# Mutating an antibody Fv against a polymerase nucleotidyl transferase domain-containing protein

The target was a polymerase nucleotidyl transferase domain-containing protein.

Target sequence: MGLEENIDQRLKRIKPTLQEKYHVSKIGYFGSFAREEQTEESDIDILVEFSKPIGLEFVSLKEYLEQELNRSVDLVTVKALKPQLKESILREVIYQ

Starting antibody Fv, numbered sequentially along its heavy (H:) and light (L:) chains: VH: QITLKESGPTLVKPTQTLTLTCTFSGFSLTNSRRGVSWIRQPPGKALEWLASIYYDDGKYYNPSLKSRLTVTKDTSKNQVVLTMTNMDPVDTATYYCARDGLTSLDYWGQGTLVTVSS VL: DIQMTQSPSSLSTSVGDRVTITCRASQDIDDYLAWYQQKPGKAPKLLIYDAGHFQSGVASRFSGSGSGTDFTFTISSLQPEDVATYFCQQVYSTSETFGQGTKLEIK

Folding the sequences together gives this model.
């Protein structure tokens, strides 16, 4: 994490941009970071929902999050999750 | 950087057992809620899913091949192993391993051609 | 098992043409469909997931649409580097089946 900020602090700081530019209505993280089992090489698993469809800007959002979190991001919507993974991921996600 | 690589014999005789290893890096099956899938492709033919193994040791097999397949993992080595018994010349194919990500097979190994002949 | 029927099995067309490939599922799979590109001698590459969402780094001329049982993959203006075999795959069930593929060539 750059400058010793954790994921929660970084997501809170950028939340206005996420809402206004990228139309994010809900954002959280799950996986190794939510379980505090991450390594220096772990991707951050980010779960998002949007207030309206964003199309190609999804890729731009992923890149923005990677820049702001200084780490590779695996960005996914709740709808896009494989059916067998949804319940377990929704139980562990930490929303901001 | 996520990579996967298949290793094992390239030539087996009919009736022998094929053992292939997928070695991957850049993710872990312990903490990522991902899996590894094995897919094969006979020369010039379609992709055929064989088996998947997930982080929670859930295992799934192609029903038409289930009696011949076993998939296991060694999370400490970042390896997944596929075993296929009673090989036949029709099983000649390129064998791939791929990361079974949150939505789809998002990273693939380069594949290894396995030829089954006398 | 969920059967995936892909058409056409092969297609030969010209640079700049619009290409359409279809995939039909034997049952409702919602939007749980992926499209892969496989160039000769290479592993498949994921282009589209969830029927229409682009994977990172995929050219904007590729698109996908559909829901339920009927899905379409489109190349808006064919380029020489798009010569490949294209596969659909359902990821709705844990028995993840592929379509038989569409071989795309340039005349």
């Amino acid at each position: 994490m750059g400058l010793e900020e954790n994921i929660d602090q970084r997501l809170k700081r950028i939340k206005p941009t996420l809402q206004e530019k990228y139309h994010v209505s809900k954002i959280g993280y799950f996986g190794s970071f939510a379980r505090e089992e991450q390594t220096e090489e772990s991707d951050i698993d980010i779960l998002v929902e949007f207030s309206k469809p964003i199309g190609l800007e999804f890729v731009s959002l992923k890149e923005y999050l990677e820049q702001e979190l200084n780490r590779s991001v695996d960005l996914v919507t709740v709808k896009a999750l494989k059916p067998q993974l949804k319940e377990s991921i929704l139980r562990e996600v930490i929303y901001q | 950087q996520i990579t996967l690589k298949e290793s094992g014999p390239t030539l087996v005789k009919p009736t022998q057992t094929l053992t292939l290893t997928c070695t991957f890096s850049g993710f872990s099956l312990t903490n990522s809620r991902r899996g590894v899938s094995w897919i094969r492709q006979p020369p010039g033919k379609a992709l055929e899913w064989l088996a998947s193994i997930y982080y929670d040791d859930g295992k799934y097999y192609n029903p038409s091949l289930k009696s011949r397949l076993t998939v296991t993992k060694d999370t400490s080595k970042n390896q997944v192993v596929l075993t296929m018994t009673n090989m036949d010349p029709v099983d000649t194919a390129t064998y791939y391993c791929a990361r079974d990500g949150l939505t789809s097979l998002d990273y693939w190994g380069q594949g290894t051609l396995v030829t089954v002949s006398s | 098992d969920i059967q995936m029927t892909q058409s056409p099995s092969s297609l030969s067309t010209s640079v700049g043409d619009r290409v359409t490939i279809t995939c039909r599922a034997s049952q409702d799979i919602d939007d749980y469909l992926a499209w892969y590109q496989q160039k000769p001698g290479k592993a498949p590459k994921l282009l589209i997931y969830d029927a229409g969402h682009f994977q990172s780094g995929v050219a904007s001329r590729f698109s996908g649409s559909g829901s339920g049982t009927d899905f379409t993959f489109t190349i808006s203006s064919l380029q020489p580097e798009d010569v490949a075999t294209y596969f659909c795959q359902q990821v709705y069930s844990t028995s993840e089946t592929f379509g038989q593929g569409t071989k795309l060539e340039i005349k």

All structures and binding outcomes here were computed, and none was measured in an experiment.

## Step 1: L:Asp31 to Tyr and L:Ser56 to Glu

Mutating L:Asp31 to Tyr and L:Ser56 to Glu was predicted to leave the antibody less able to bind. L:Asp31 had formed a salt bridge with the target's Lys79, whereas the tyrosine only rested against it. Position L:56 grazed target Lys62 before and after. Losing the charge pair may have hurt, but contacts also shifted elsewhere, and neither mutation was tried alone. Both were dropped.

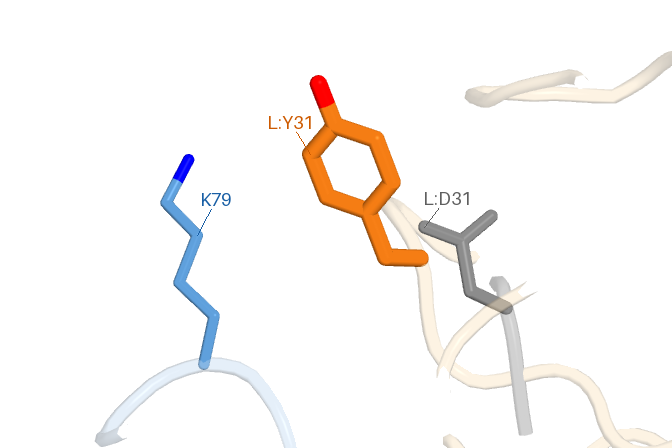
L:Asp31 to Tyr beside target Lys79, with the old side chain in gray, the new one in orange and the target in blue. Here and below, any dashes link polar atoms that lie close in one sampled model; the text counts only contacts that most of the models share.

## Step 2: L:Phe54 to Leu

In silico, the affinity of the L:Phe54 to Leu variant declined relative to the starting design. The phenylalanine ring had packed against the target's Leu56, while the smaller leucine found no steady partner. That missing hydrophobic contact probably explained the decline, and phenylalanine stayed.

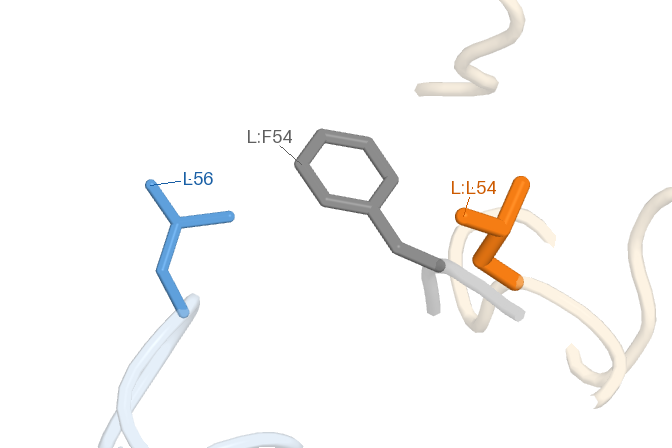
L:Phe54 to Leu beside target Leu56.

## Step 3: H:Thr103 to Ser

In this binder, H:Thr103 to Ser reduced predicted binding. Both versions of this CDR-H3 residue sat against the target's Ala80, and the light chain even gained contacts, so the contacts did not explain the result. Threonine, larger by one methyl group, was retained.

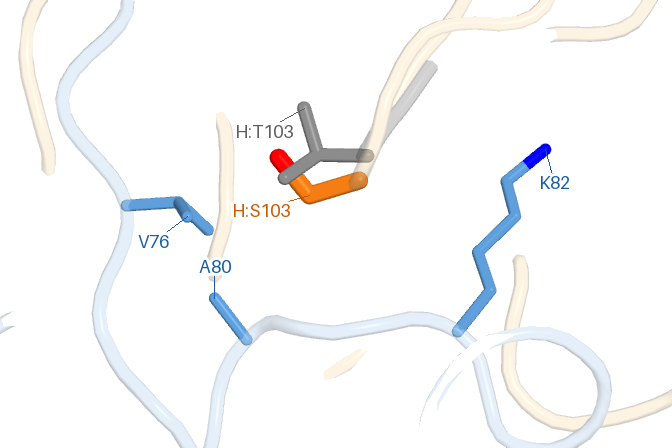
H:Thr103 to Ser with target Val76, Ala80 and Lys82.

## Step 4: L:His53 to Thr

L:His53 to Thr was expected to raise affinity for the target. The histidine in CDR-L2 had made no consistent contact, but threonine settled against target Phe58, and nearby L:Asp50 gained a salt bridge with target Lys79. A compact side chain carrying a methyl group may have fitted better beside the aromatic ring. This variant became the best design so far.

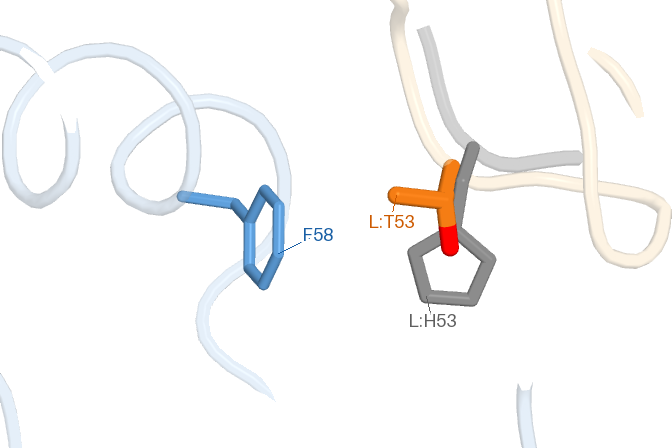
L:His53 to Thr next to target Phe58.

## Step 5: H:Thr103 to Leu

With H:Thr103 changed to Leu, the target was predicted to be engaged far worse than by the best design so far. Threonine had rested on target Ala80, but the leucine variant could not be placed reliably on the target, leaving no contacts to compare. The site may have lacked room for a longer side chain. The mutation was discarded.

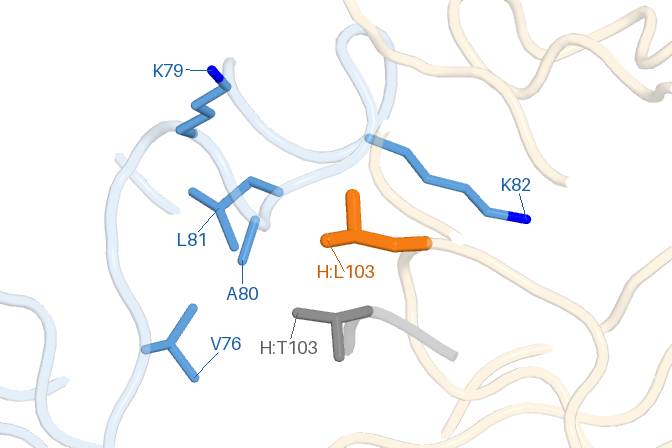
H:Thr103 to Leu among target Val76, Lys79, Ala80, Leu81 and Lys82.

## Step 6: H:Ser104 to Glu and L:Tyr32 to Phe

The variant combining H:Ser104 to Glu with L:Tyr32 to Phe was modelled as far less able to bind. L:Tyr32 had hydrogen-bonded to the target's Lys86 and to the backbone of its Lys79 and Leu81. Phenylalanine, lacking the hydroxyl, kept only the packing against target Pro83. Position H:104 stayed at the fringe of target Lys82. The lost hydrogen bonds were a plausible cause, although the added charge could also have contributed. Neither mutation was kept.

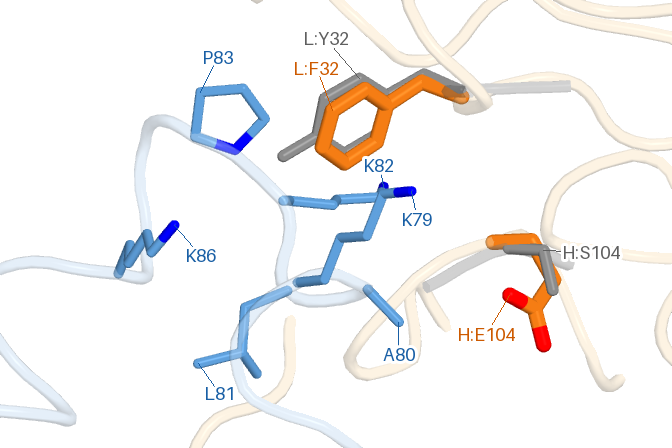
L:Tyr32 to Phe and H:Ser104 to Glu around target Lys79, Leu81, Lys82, Pro83 and Lys86.

## Step 7: L:Phe54 to Leu

L:Phe54 to Leu was tried again, now beside L:Thr53, and its computed affinity was on par with the best design so far. This time leucine preserved the contact with target Leu56 that it had lost in step 2. Reaching that residue seemed to matter more than having an aromatic ring. With nothing gained, phenylalanine remained.

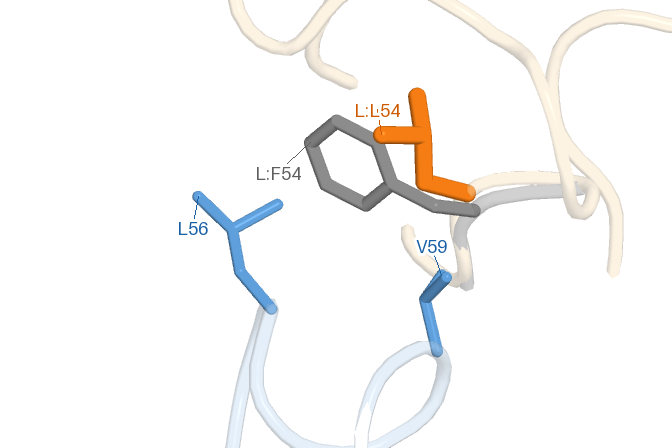
L:Phe54 to Leu with target Leu56 and Val59.

## Step 8: L:Tyr32 to Ile

L:Tyr32 to Ile sharply reduced predicted binding. Isoleucine leaned on the target's Lys79 but made none of tyrosine's hydrogen bonds and no longer covered target Pro83. Salt bridges from H:Arg99 and L:Asp50 also disappeared, and new CDR-H2 packing did not compensate. A short aliphatic group apparently could not replace a ring with a polar tip, so tyrosine stayed.

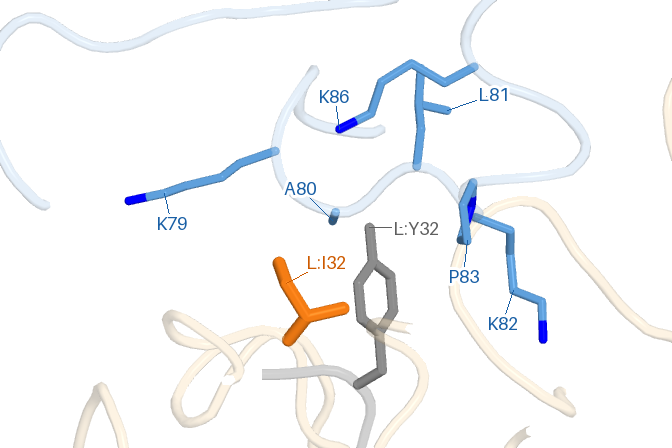
L:Tyr32 to Ile near target Lys79, Leu81, Pro83 and Lys86.

## Step 9: L:Tyr49 to Leu

The framework mutation L:Tyr49 to Leu was expected to lower affinity. Tyrosine had only brushed the target's Phe58, Leu75 and Ala80, and leucine made no lasting contact. Target Lys79 also switched its salt bridge from L:Asp50 to L:Asp30. The ring may have filled space or supported the neighbouring loop, and it was retained.

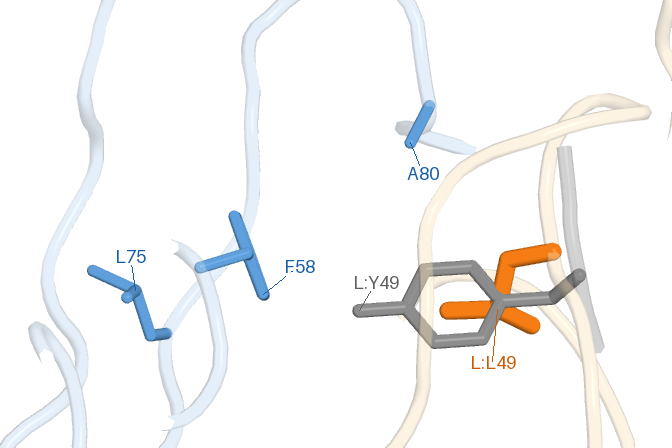
L:Tyr49 to Leu with target Phe58, Leu75 and Ala80.

## Step 10: H:Leu102 to Arg

With H:Leu102 mutated to Arg, modelled engagement of the target was far worse than for the best design so far. Leucine had nestled among target Phe30, Val76 and Leu81, with a main-chain hydrogen bond to the backbone of target Lys82. The arginine variant gave no trustworthy bound structure and was dropped. Burying a charge in that hydrophobic patch was probably too costly.

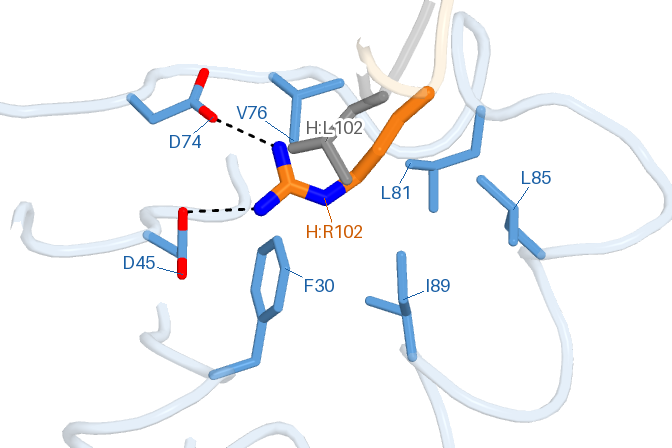
H:Leu102 to Arg among target Phe30, Val76, Leu81, Leu85 and Ile89.

## Step 11: H:Thr103 to Val and L:Phe54 to Leu

Together, H:Thr103 to Val and L:Phe54 to Leu were predicted to leave the antibody less able to bind. Valine still met target Ala80, but L:Leu54 only skimmed target Leu56 and Val59, and H:Leu102 lost touch with target Val76. Since the light-chain mutation alone had been neutral in this background, the cost probably came from replacing threonine's hydroxyl with a methyl, or from the combination. Both were set aside.

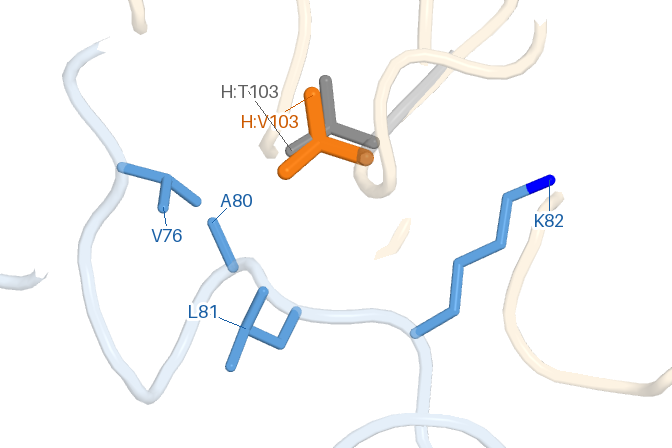
H:Thr103 to Val with target Val76, Ala80, Leu81 and Lys82.

## Step 12: H:Tyr54 to Trp

In silico, the affinity of the H:Tyr54 to Trp variant improved over the best design so far. This CDR-H2 tyrosine had hydrogen-bonded to the target's Lys82, whereas tryptophan lay against both that lysine and target Leu85. The broader ring likely buried enough nonpolar surface to outweigh the lost bond. It was carried forward with L:Thr53.

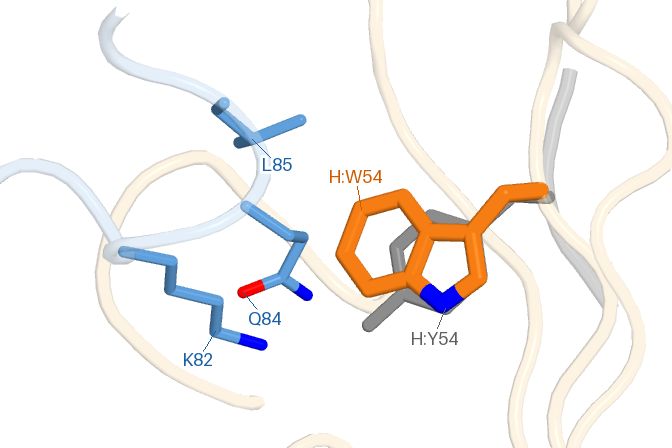
H:Tyr54 to Trp beside target Lys82, Gln84 and Leu85.

## Step 13: L:Tyr32 to Trp

In this binder, L:Tyr32 to Trp reduced computed binding. Tryptophan kept the contact with target Pro83 and the hydrogen bond to the backbone of target Leu81. It lost the bonds to the target's Lys79 and Lys86, along with packing against its Leu81 and Lys82. The indole seemed only a partial substitute for tyrosine's ring and hydroxyl, and it was not adopted.

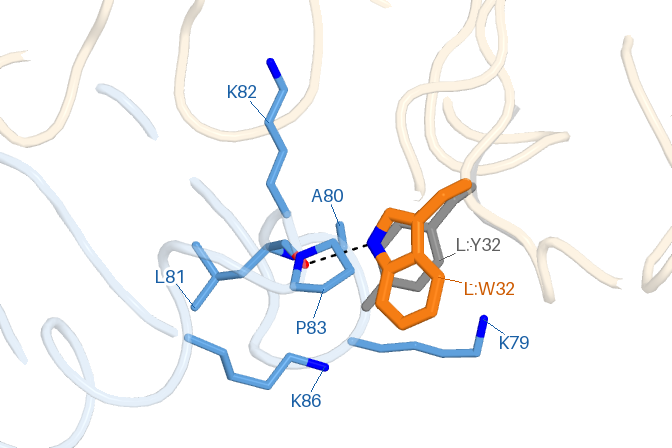
L:Tyr32 to Trp near target Lys79, Leu81, Lys82, Pro83 and Lys86.

## Step 14: H:Arg33 to Pro and H:Leu102 to Val

H:Arg33 to Pro with H:Leu102 to Val was expected to lower affinity greatly. Proline touched the target's Phe30 and Ile89 but gave up arginine's salt bridge to target Glu92 and hydrogen bond to target Ser88. Valine kept leucine's backbone hydrogen bond and much of its packing, exchanging target Phe30 for Leu85. Lost polar contacts, a stiffened CDR-H1 or a shorter hydrophobic anchor could each have contributed. Neither mutation went forward.

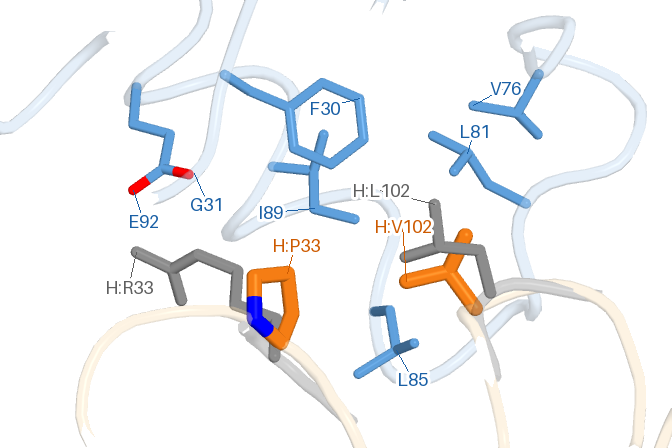
H:Leu102 to Val and H:Arg33 to Pro with target Phe30, Val76, Leu81, Leu85, Ile89 and Glu92.

## Step 15: H:Arg33 to Tyr and L:Asp31 to Thr

With H:Arg33 to Tyr and L:Asp31 to Thr in place, the target was predicted to be engaged better than by the best design so far. Arginine had paired with target Glu92 but also sat near the like charge of target Arg35. Tyrosine removed that likely repulsion, packed across the target's Phe30, Gly31, Ser88, Ile89 and Glu92, and hydrogen-bonded to Glu92 and the Ser88 backbone.

L:Thr31, meanwhile, replaced a salt bridge to target Lys79 with a hydrogen bond. The tyrosine's contacts changed more, but the two effects could not be separated. Both mutations were carried forward.

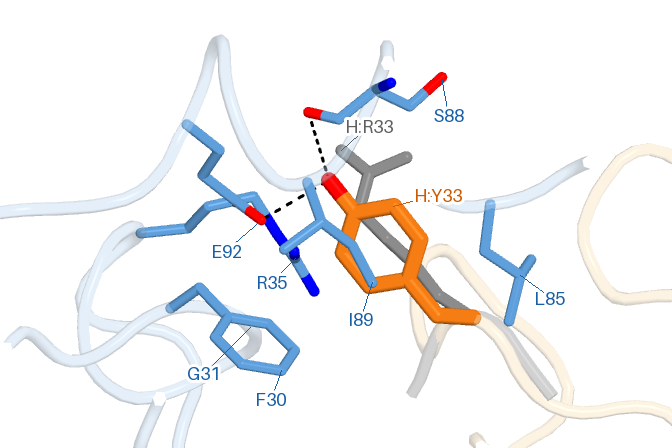
H:Arg33 to Tyr among target Phe30, Gly31, Arg35, Ser88, Ile89 and Glu92.

## Step 16: H:Arg34 to Ile

The H:Arg34 to Ile variant was modelled as less able to bind. Arginine had formed salt bridges with the target's Asp45 and Asp74, while isoleucine held no steady contact. H:Arg99 also lost its bridge to target Asp74. This acidic patch appeared to need a long, positively charged partner, and arginine stayed.

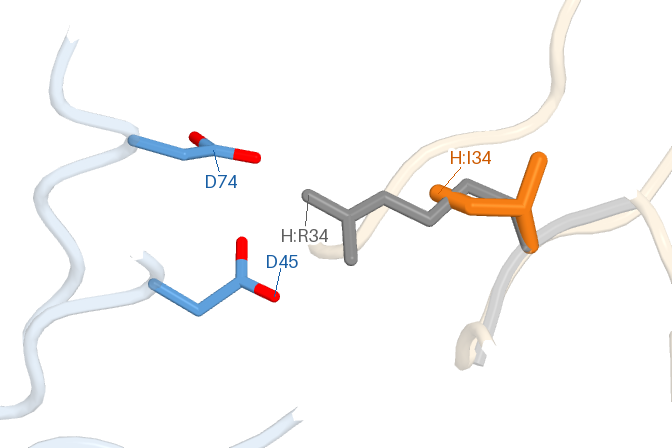
H:Arg34 to Ile beside target Asp45 and Asp74.

## Step 17: H:Asp100 to Tyr

The computed affinity of the H:Asp100 to Tyr variant was on par with the best design so far. Aspartate's salt bridge with target Lys82 gave way to ring packing, and the backbones of L:Val91 and L:Ser93 gained hydrogen bonds to that lysine. Elsewhere, H:Arg99 lost its salt bridge and L:Tyr32 lost a hydrogen bond. Gains and losses seemed to cancel, and aspartate was kept.

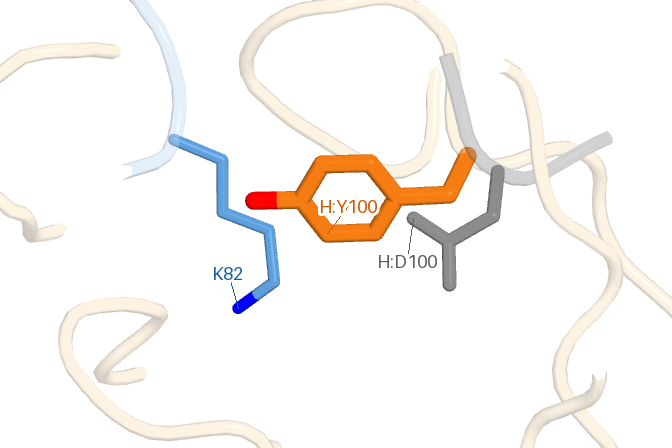
H:Asp100 to Tyr next to target Lys82.

## The final design

The best design overall came from step 15 and carried L:His53 to Thr, H:Tyr54 to Trp, H:Arg33 to Tyr and L:Asp31 to Thr. It was predicted to bind far better than the start, with a confidently modelled interface.

Final sequence: VH: QITLKESGPTLVKPTQTLTLTCTFSGFSLTNSYRGVSWIRQPPGKALEWLASIWYDDGKYYNPSLKSRLTVTKDTSKNQVVLTMTNMDPVDTATYYCARDGLTSLDYWGQGTLVTVSS VL: DIQMTQSPSSLSTSVGDRVTITCRASQDIDTYLAWYQQKPGKAPKLLIYDAGTFQSGVASRFSGSGSGTDFTFTISSLQPEDVATYFCQQVYSTSETFGQGTKLEIK

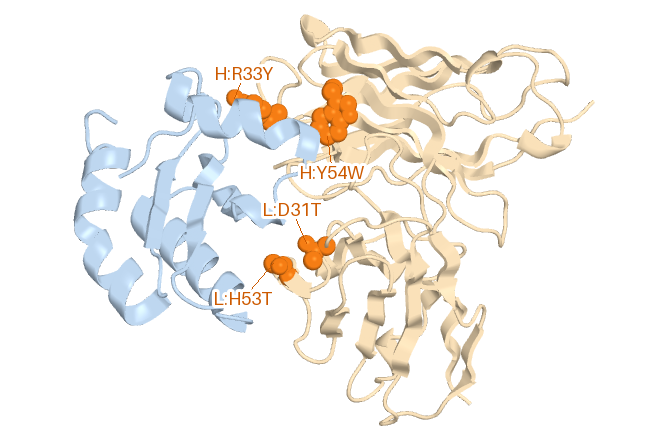
The whole final complex, with the target in pale blue, the binder in pale orange and the side chains that differ from the start as orange spheres.

## What this target wants from a binder

The predictions favored a close grip on the target's stretch from Lys79 to Lys86. Tyrosine at L:32 supplied both ring packing and hydrogen bonds there, while leucine at H:102 occupied the hydrophobic patch of target Phe30, Val76 and Leu81. Threonine was preferred at H:103, against target Ala80, and tryptophan at H:54, against target Lys82 and Leu85. H:Asp100 and L:Glu96 paired with that lysine, although tyrosine served about as well at H:100.

Around this core, the models favored a positive charge at H:34 for target Asp45 and Asp74, with H:Arg99 also bridging to the latter. In CDR-L2, they preferred a compact threonine at L:53 for target Phe58 and a hydrophobic residue at L:54 able to reach target Leu56. Tyrosine at H:33, packing broadly and hydrogen-bonding to target Glu92, was favored in company with threonine at L:31, which kept a polar link to target Lys79.

The predictions argued most strongly against arginine at H:102, a bulky leucine at H:103 and an aliphatic replacement for L:Tyr32. They also disfavored removing the charge at H:34 or the framework ring at L:49. Even conservative swaps, such as serine at H:103 or tryptophan at L:32, carried a predicted cost.